# A Helical Minibinder for a Phage Head Completion Protein

A strand tyrosine lay at the heart of the binding site on the phage head completion protein from Butyricimonas, among hydrophobic side chains flanked by arginines. A 91-residue minibinder met this surface mainly through its first helix. All structures and binding effects described here were computed rather than measured.

Target sequence: MGKINIGAFTDRITFLKAINSKGEMAQLHKQYVVLTTVFADVQVLPTNESIVEGNLIALEKIHVVTYTLPGVNTSCIIRWGSYDYNVSCIVHDKTRPFMELDAIKMLKDER

Starting binder: MSEGELEDVMFYIYHAAQQLINKAEGASPEKIKEARKEAIRASRKAIEEAGLSKEDKREVKERIVRIIRKNLPKYADILEKFLIELEELLQ

Structure prediction before any mutation:
């Protein structure tokens, strides 16, 4: 019965970790650095919320299964293909070398 | 040996192969060699810490080599020597 199948780890994703930035322009964005790139099992889960007229467009949520990685937390971003996703939760059994994450597609960048 | 323990060893080896790919793409031959040594070192550690029997090593070898070849054929050139050395570790 394996619920976790490494044969499904065929998607390549990149974790980015937020760091503090200093003295940047008028933009108040967190600065991100690449933490690592891994193969993962990524499943796209559509959301019910789609707000176009001036609010968040939460188009999709992804469920990711991959290796347990040091330094990955909910302040991280997952880059997959052309899109970035904010990690919203992480679940892992500390006795196993893998973790499960949910992440939500990021809105268009603000200036 | 439990299936969960075998699966965990395979996860560590697969991760090592992936890290080799990350470091080897576009890299010099010397950087590729260094990355391969690191991946083998990580794989050896996982194998040794699990305490696999000879039968378990044979099973892990057959399963992980098949999975790597099926899933990562695009990187076969990078992984060729890693797989040879990995098979030696699992003997």
């Amino acid at each position: 019965m394996g619920k976790i199948n490494i044969g499904a780890f065929t998607d390549r994703i990149t974790f980015l970790k937020a760091i503090n930035s200093k003295g940047e322009m008028a933009q108040l964005h967190k600065q991100y650095v690449v933490l690592t790139t891994v193969f993962a099992d990524v499943q796209v889960l559509p959301t019910n919320e789609s707000i176009v007229e001036g609010n968040l467009i939460a188009l999709e949520k992804i469920h990711v299964v991959t290796y347990t990685l040091p330094g990955v937390n909910t302040s991280c971003i997952i880059r997959w293909g052309s899109y970035d996703y904010n990690v919203s939760c992480i679940v892992h059994d500390k006795t196993r070398p893998f973790m499960e994450l949910d992440a939500i597609k990021m809105l268009k960048d603000e200036r | 040996m439990s299936e969960g323990e075998l699966e965990d060893v395979m996860f560590y080896i697969y991760h090592a192969a992936q890290q080799l790919i990350n470091k080897a793409e576009g890299a010099s031959p010397e950087k590729i060699k260094e990355a391969r040594k690191e991946a083998i070192r990580a794989s050896r550690k996982a194998i040794e810490e699990a305490g696999l029997s000879k039968e378990d090593k044979r099973e892990v070898k057959e399963r992980i080599v098949r999975i790597i070849r099926k899933n990562l054929p695009k990187y076969a050139d990078i992984l060729e020597k890693f797989l040879i050395e990995l098979e030696e570790l699992l003997q």

Each mutant was compared with the reference, the best design up to that point. All edits were made in the binder.

## The edges of the interface

The first mutant changed tyrosine 12 to methionine and asparagine 71 to glutamate. Tyr12 had rested on target Pro97, while Asn71, in helix 3, touched target Thr10 and hydrogen-bonded to the Gly7 backbone. With these edits, the binder was predicted to hold the target less firmly. No reliable pose emerged to show why.

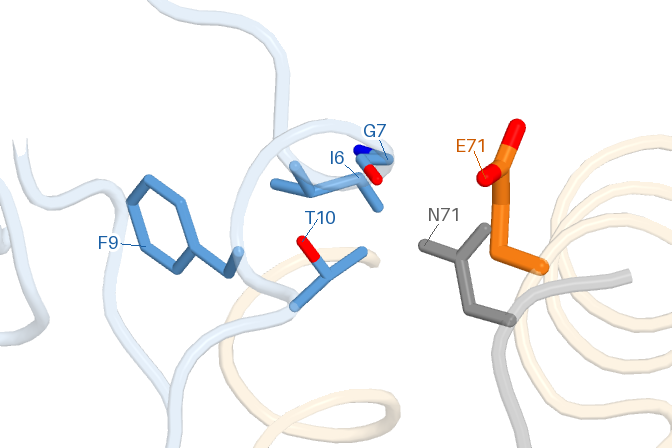
Asparagine 71 to glutamate near target Gly7 and Thr10, with the old side chain gray, the new one orange and target residues blue. These views use one predicted model apiece and draw its polar contacts as dashes; a bond that most other predictions lack is treated as absent in the text.

Next came asparagine 22 to glycine and glutamate 25 to serine. Asn22 had hydrogen-bonded to target Arg12 and the Thr37 backbone, and Glu25 had formed a salt bridge with Arg12. Predicted binding went down. The pose was uncertain, but the shorter residues probably gave up these interactions, and glycine may have loosened the helix.

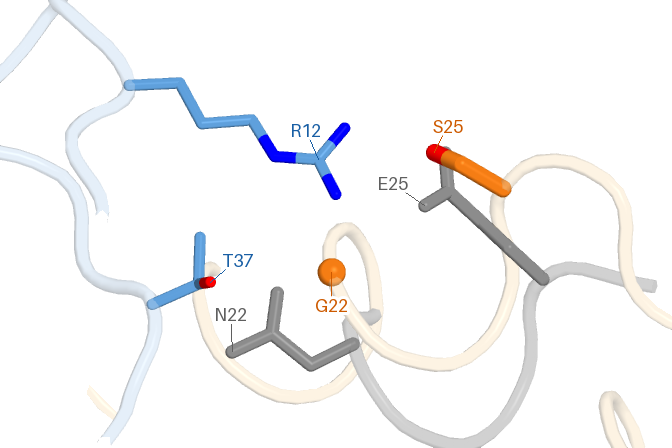
Asparagine 22 to glycine and glutamate 25 to serine, beside target Arg12 and Thr37.

Asparagine 22 to isoleucine and asparagine 71 to lysine replaced the amides that bonded to target Arg12, Thr37 and Gly7. Set against the reference, this mutant was modelled as a far stronger binder, and both edits were carried forward. Ile22 packed against target Thr37, Val38 and Phe39, and Lys71 against Gly7. Binder Gln18 left the target's Phe39 backbone to bond with that of Phe9, taking over from binder Tyr14. The largely nonpolar strand plausibly suited isoleucine, though neither edit was tested alone.

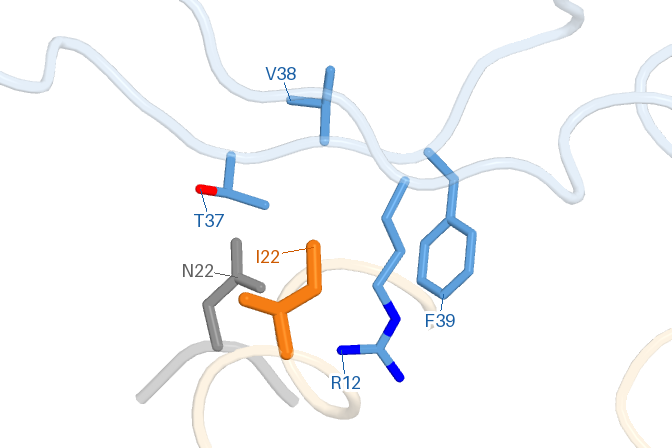
Asparagine 22 to isoleucine, with target Arg12, Thr37, Val38 and Phe39.

## The Arg96 loop and the hydrophobic pocket

Glutamate 7 to asparagine and aspartate 8 to glycine removed the acids paired with target Arg96; Asp8 had also touched target Pro97. Carrying these edits, the binder was expected to be far weaker than the reference. It could not be placed with confidence, so lost charge pairing and a more flexible helix were only possible explanations.

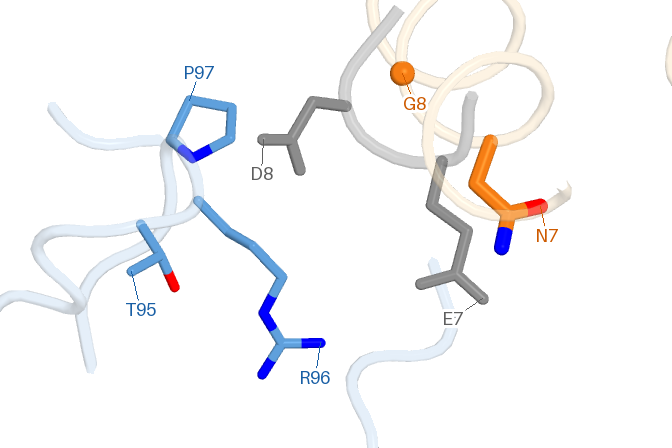
Glutamate 7 to asparagine and aspartate 8 to glycine, near target Arg96 and Pro97.

Another mutant combined phenylalanine 11 to isoleucine with tyrosine 14 to leucine. Phe11 had occupied a pocket formed by target Ile4, Ile6, Phe9, Pro97, Phe98 and the central Tyr67, while Tyr14 lay against Ile6. The edits sharply reduced computed binding. Leu14 still met target Ile6, but Ile11 reached only Ile6 and Phe98, suggesting that a side chain branched close to the backbone filled the pocket poorly.

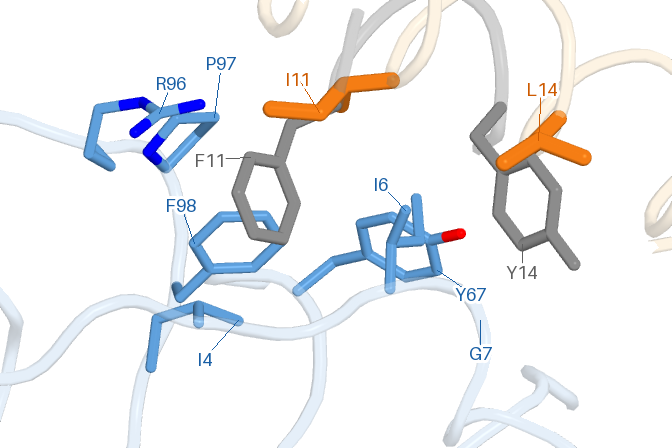
Phenylalanine 11 to isoleucine and tyrosine 14 to leucine, among target Ile4, Ile6, Tyr67 and Phe98.

Aspartate 8 to threonine and tyrosine 75 to glycine altered both flanks. Asp8 had engaged target Arg96 and Pro97, and Tyr75, in a loop, had hydrogen-bonded to target Arg12. The predicted outcome was a large loss of binding. No dependable pose was obtained, although weakening the hold on both arginines may have contributed.

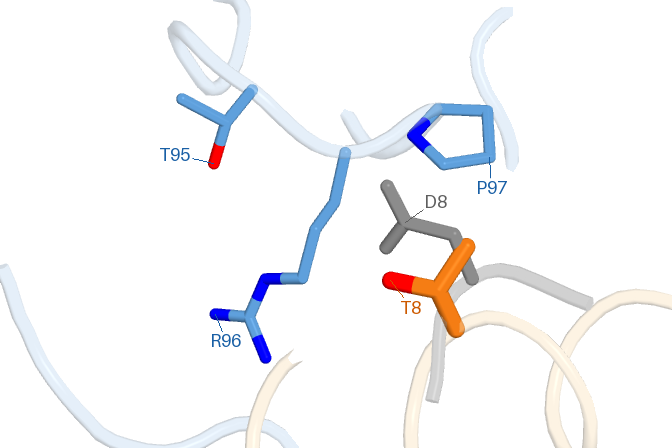
Aspartate 8 to threonine, beside target Thr95, Arg96 and Pro97.

## The strand surface around Phe39

Glutamine 18 to arginine was paired with glutamate 25 to glutamine. Gln18 had lain on target Phe39 and hydrogen-bonded to Tyr67 and the Phe9 backbone; Glu25 had paired with target Arg12. With these edits, the modelled binder held the target much less firmly. Its placement was unresolved, but both edits made it more positive near Arg12, which could have been unfavorable.

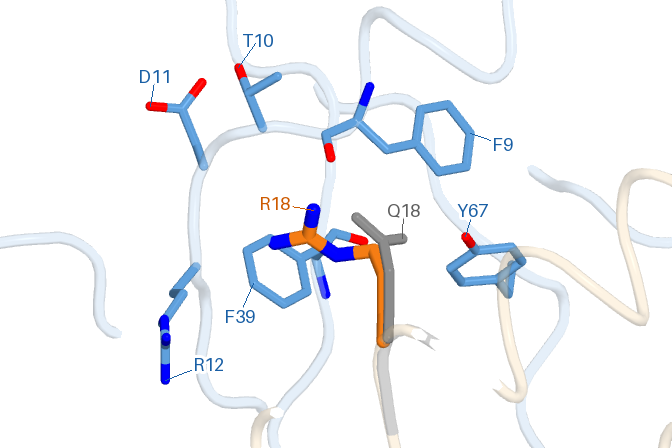
Glutamine 18 to arginine, overlaid on the reference pose near target Phe9, Arg12, Phe39 and Tyr67.

Aspartate 8 to isoleucine and glutamine 18 to serine replaced a partner of target Arg96 and the amide bridging target Phe9 and Tyr67. Predicted binding stayed about level, and the reference was kept. Ile8 retained only target Pro97 and Ser18 only Phe39, but binder Tyr14 regained its bond to the Phe9 backbone and binder Leu72 met Phe39. These gains may have offset the lost polar contacts.

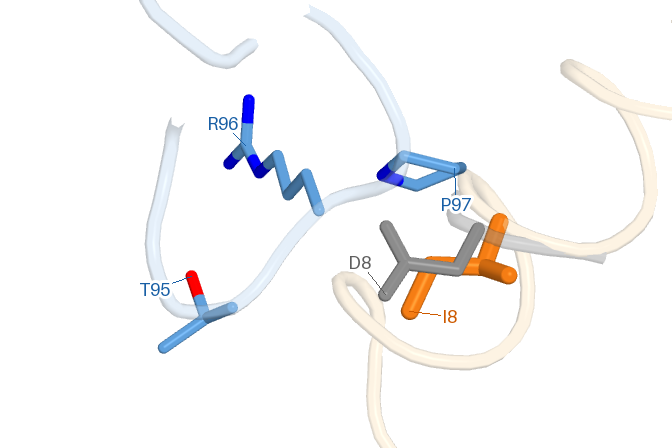
Aspartate 8 to isoleucine, beside target Thr95, Arg96 and Pro97.

The next edits were methionine 10 to valine and isoleucine 22 to valine. Met10 had only grazed target Ile6, whereas Ile22 spanned target Thr37, Val38 and Phe39. Against the reference, the mutant was computed to be a far weaker binder. Val10 still grazed Ile6, but Val22 fell short of Val38, and binder Asp8 lost target Pro97. Reduced reach and valine's low helix propensity were both plausible causes.

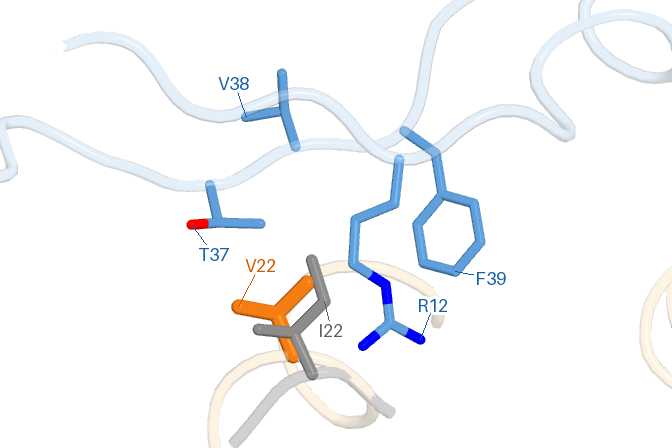
Isoleucine 22 to valine, with target Thr37, Val38 and Phe39.

Tyrosine 14 to tryptophan and glutamine 18 to phenylalanine enlarged neighbors on helix 1. Tyr14 had touched target Ile6, and Gln18 target Phe9, Phe39 and Tyr67. Carrying both, the binder was predicted to be much weaker. No trustworthy pose resulted; the rings may have crowded one another.

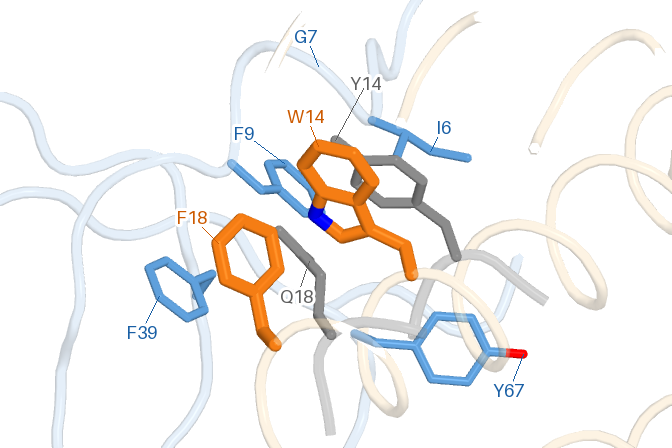
Tyrosine 14 to tryptophan and glutamine 18 to phenylalanine, near target Ile6, Phe9, Phe39 and Tyr67.

## The Arg12 flank and the pocket

Glutamate 25 to leucine and lysine 71 to alanine removed charged side chains that met target Arg12 and Gly7, respectively. In this binder, the edits greatly reduced predicted binding. Leu25 and Ala71 touched the same partners, but the salt bridge was gone. Although binder Tyr14 gained hydrogen bonds to the target backbone, Asp8 and Tyr12 lost target Pro97, and Phe11 lost target Phe9. Weaker charge attraction or a shift of the helix may have been responsible.

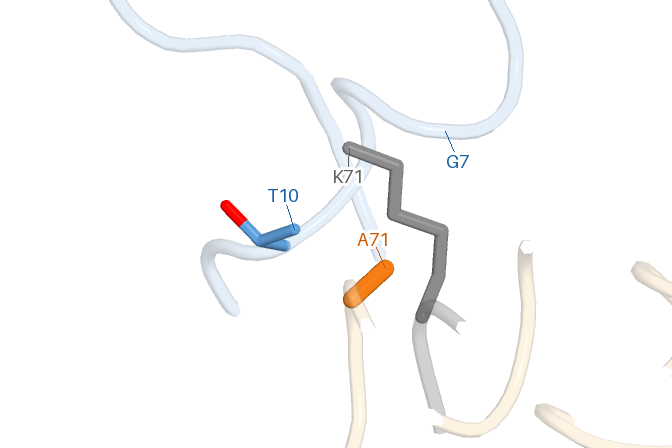
Lysine 71 to alanine, near target Gly7 and Thr10.

Phenylalanine 11 to leucine and glutamate 25 to aspartate shrank the pocket residue and the acid paired with target Arg12. The computed outcome was a gain in binding, and this mutant became the reference. Leu11 kept all of phenylalanine's pocket partners, binder Glu7 gained target Ile4, and Asp25 only brushed Arg12. Leucine perhaps fitted more comfortably while aspartate preserved some attraction at a distance, but their contributions could not be separated.

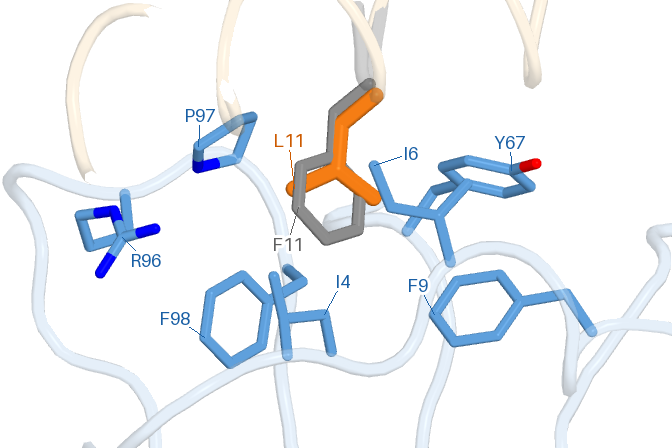
Phenylalanine 11 to leucine, among target Ile4, Ile6, Phe9, Tyr67, Pro97 and Phe98.

## The helix face over Ile6

Leucine 11 to methionine and tyrosine 14 to tryptophan changed the pocket residue and its neighbor on target Ile6. With these edits, the binder was expected to hold the target far less firmly. The pose was unreliable, leaving methionine's flexibility and tryptophan's bulk as possible reasons.

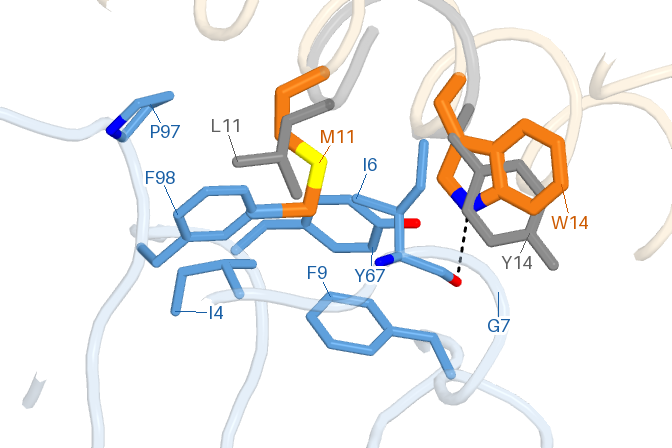
Leucine 11 to methionine and tyrosine 14 to tryptophan, among target Ile6, Phe9, Tyr67 and Phe98.

Methionine 10 to phenylalanine accompanied isoleucine 22 to glutamate. In this reference, Met10 rested on target Ile6, and Ile22 covered target Thr37 through Phe39. Predicted binding fell steeply. No convincing complex emerged, but placing a charge against the nonpolar strand was probably costly, and the new ring may also have interfered.

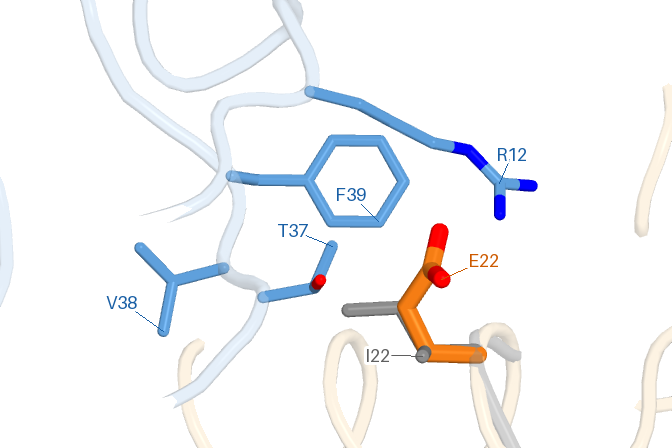
Isoleucine 22 to glutamate, overlaid on the reference pose beside target Arg12, Thr37, Val38 and Phe39.

Tyrosine 14 to tryptophan was then combined with isoleucine 21 to arginine. The old residues had touched target Ile6 and Phe39, respectively. Set against the reference, the mutant was a far weaker binder in the prediction. Trp14 packed against target Ile6, Gly7, Phe9 and Tyr67 and added hydrogen bonds, while Arg21 kept Phe39. However, binder His15 and Gln18 lost their hydrogen bonds to target Tyr67, and Ile22 lost target Val38. The larger ring may have made its contacts at its neighbors' expense.

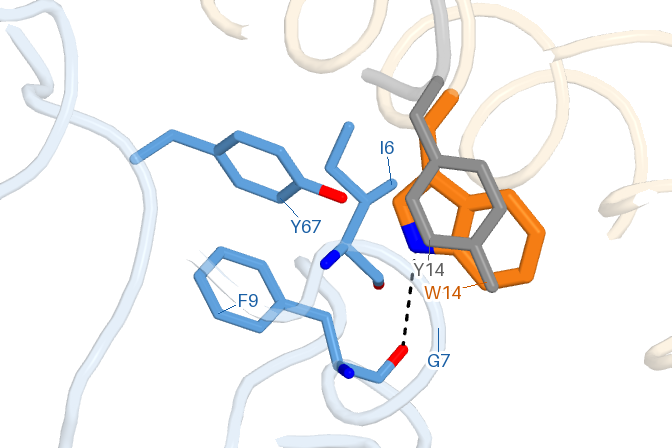
Tyrosine 14 to tryptophan, with target Ile6, Gly7, Phe9 and Tyr67.

Aspartate 8 to tyrosine and tyrosine 14 to tryptophan added bulk where Asp8 had met target Arg96 and Pro97, and Tyr14 target Ile6. The predicted outcome was a large loss of binding. Without a credible pose the cause remained open, though every mutant containing Trp14 had fared poorly.

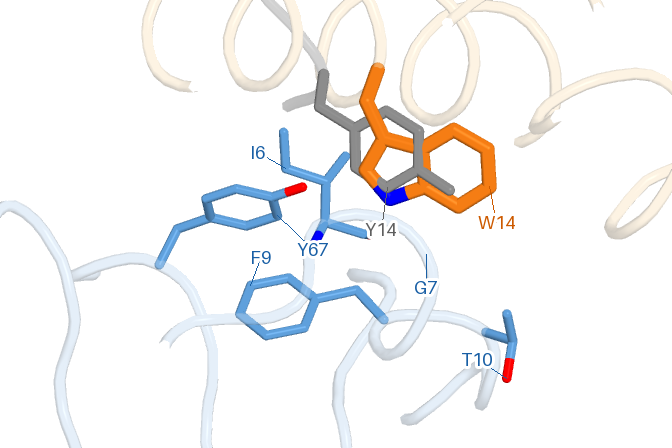
Tyrosine 14 to tryptophan, near target Ile6, Phe9, Thr10 and Tyr67.

## The whole interface

The best design carried phenylalanine 11 to leucine, asparagine 22 to isoleucine, glutamate 25 to aspartate and asparagine 71 to lysine. It was predicted to bind far better than the starting binder, with a confidently modelled interface.

Final binder: MSEGELEDVMLYIYHAAQQLIIKADGASPEKIKEARKEAIRASRKAIEEAGLSKEDKREVKERIVRIIRKKLPKYADILEKFLIELEELLQ

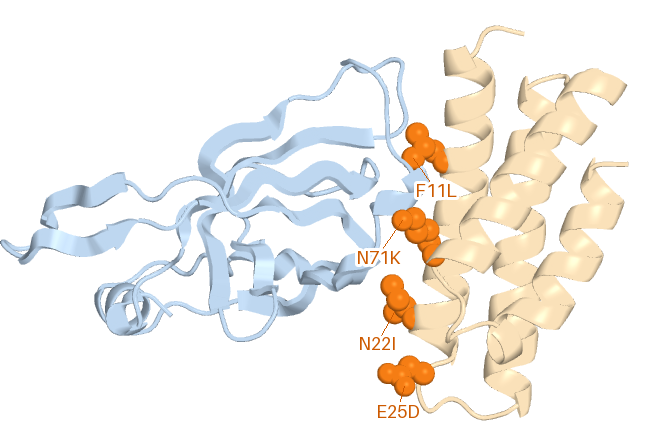
The final complex, with the target pale blue, the binder pale orange and side chains that differ from the start as orange spheres.

The predictions favored hydrophobic anchors on helix 1: leucine at position 11, in the pocket beside target Tyr67, and isoleucine at 22, across target Thr37, Val38 and Phe39. Around them, binder Met10 and Tyr14 covered target Ile6, Tyr12 met target Pro97, His15 and Gln18 engaged target Tyr67, and Ile21 lay on target Phe39. At the edges, they favored acids at 7 and 8 facing target Arg96, an acid at 25 and tyrosine at 75 near target Arg12, and lysine at 71 over target Gly7. Asp8 and Gln18 could nevertheless give way together to isoleucine and serine at little predicted cost.

Because edits came in pairs, each warning remained an inference. The predictions argued against isoleucine or methionine at 11, tryptophan or leucine at 14, bulky residues at 18, smaller or charged residues at 22, loss of the charge at 25, and glycine in place of a contacting side chain.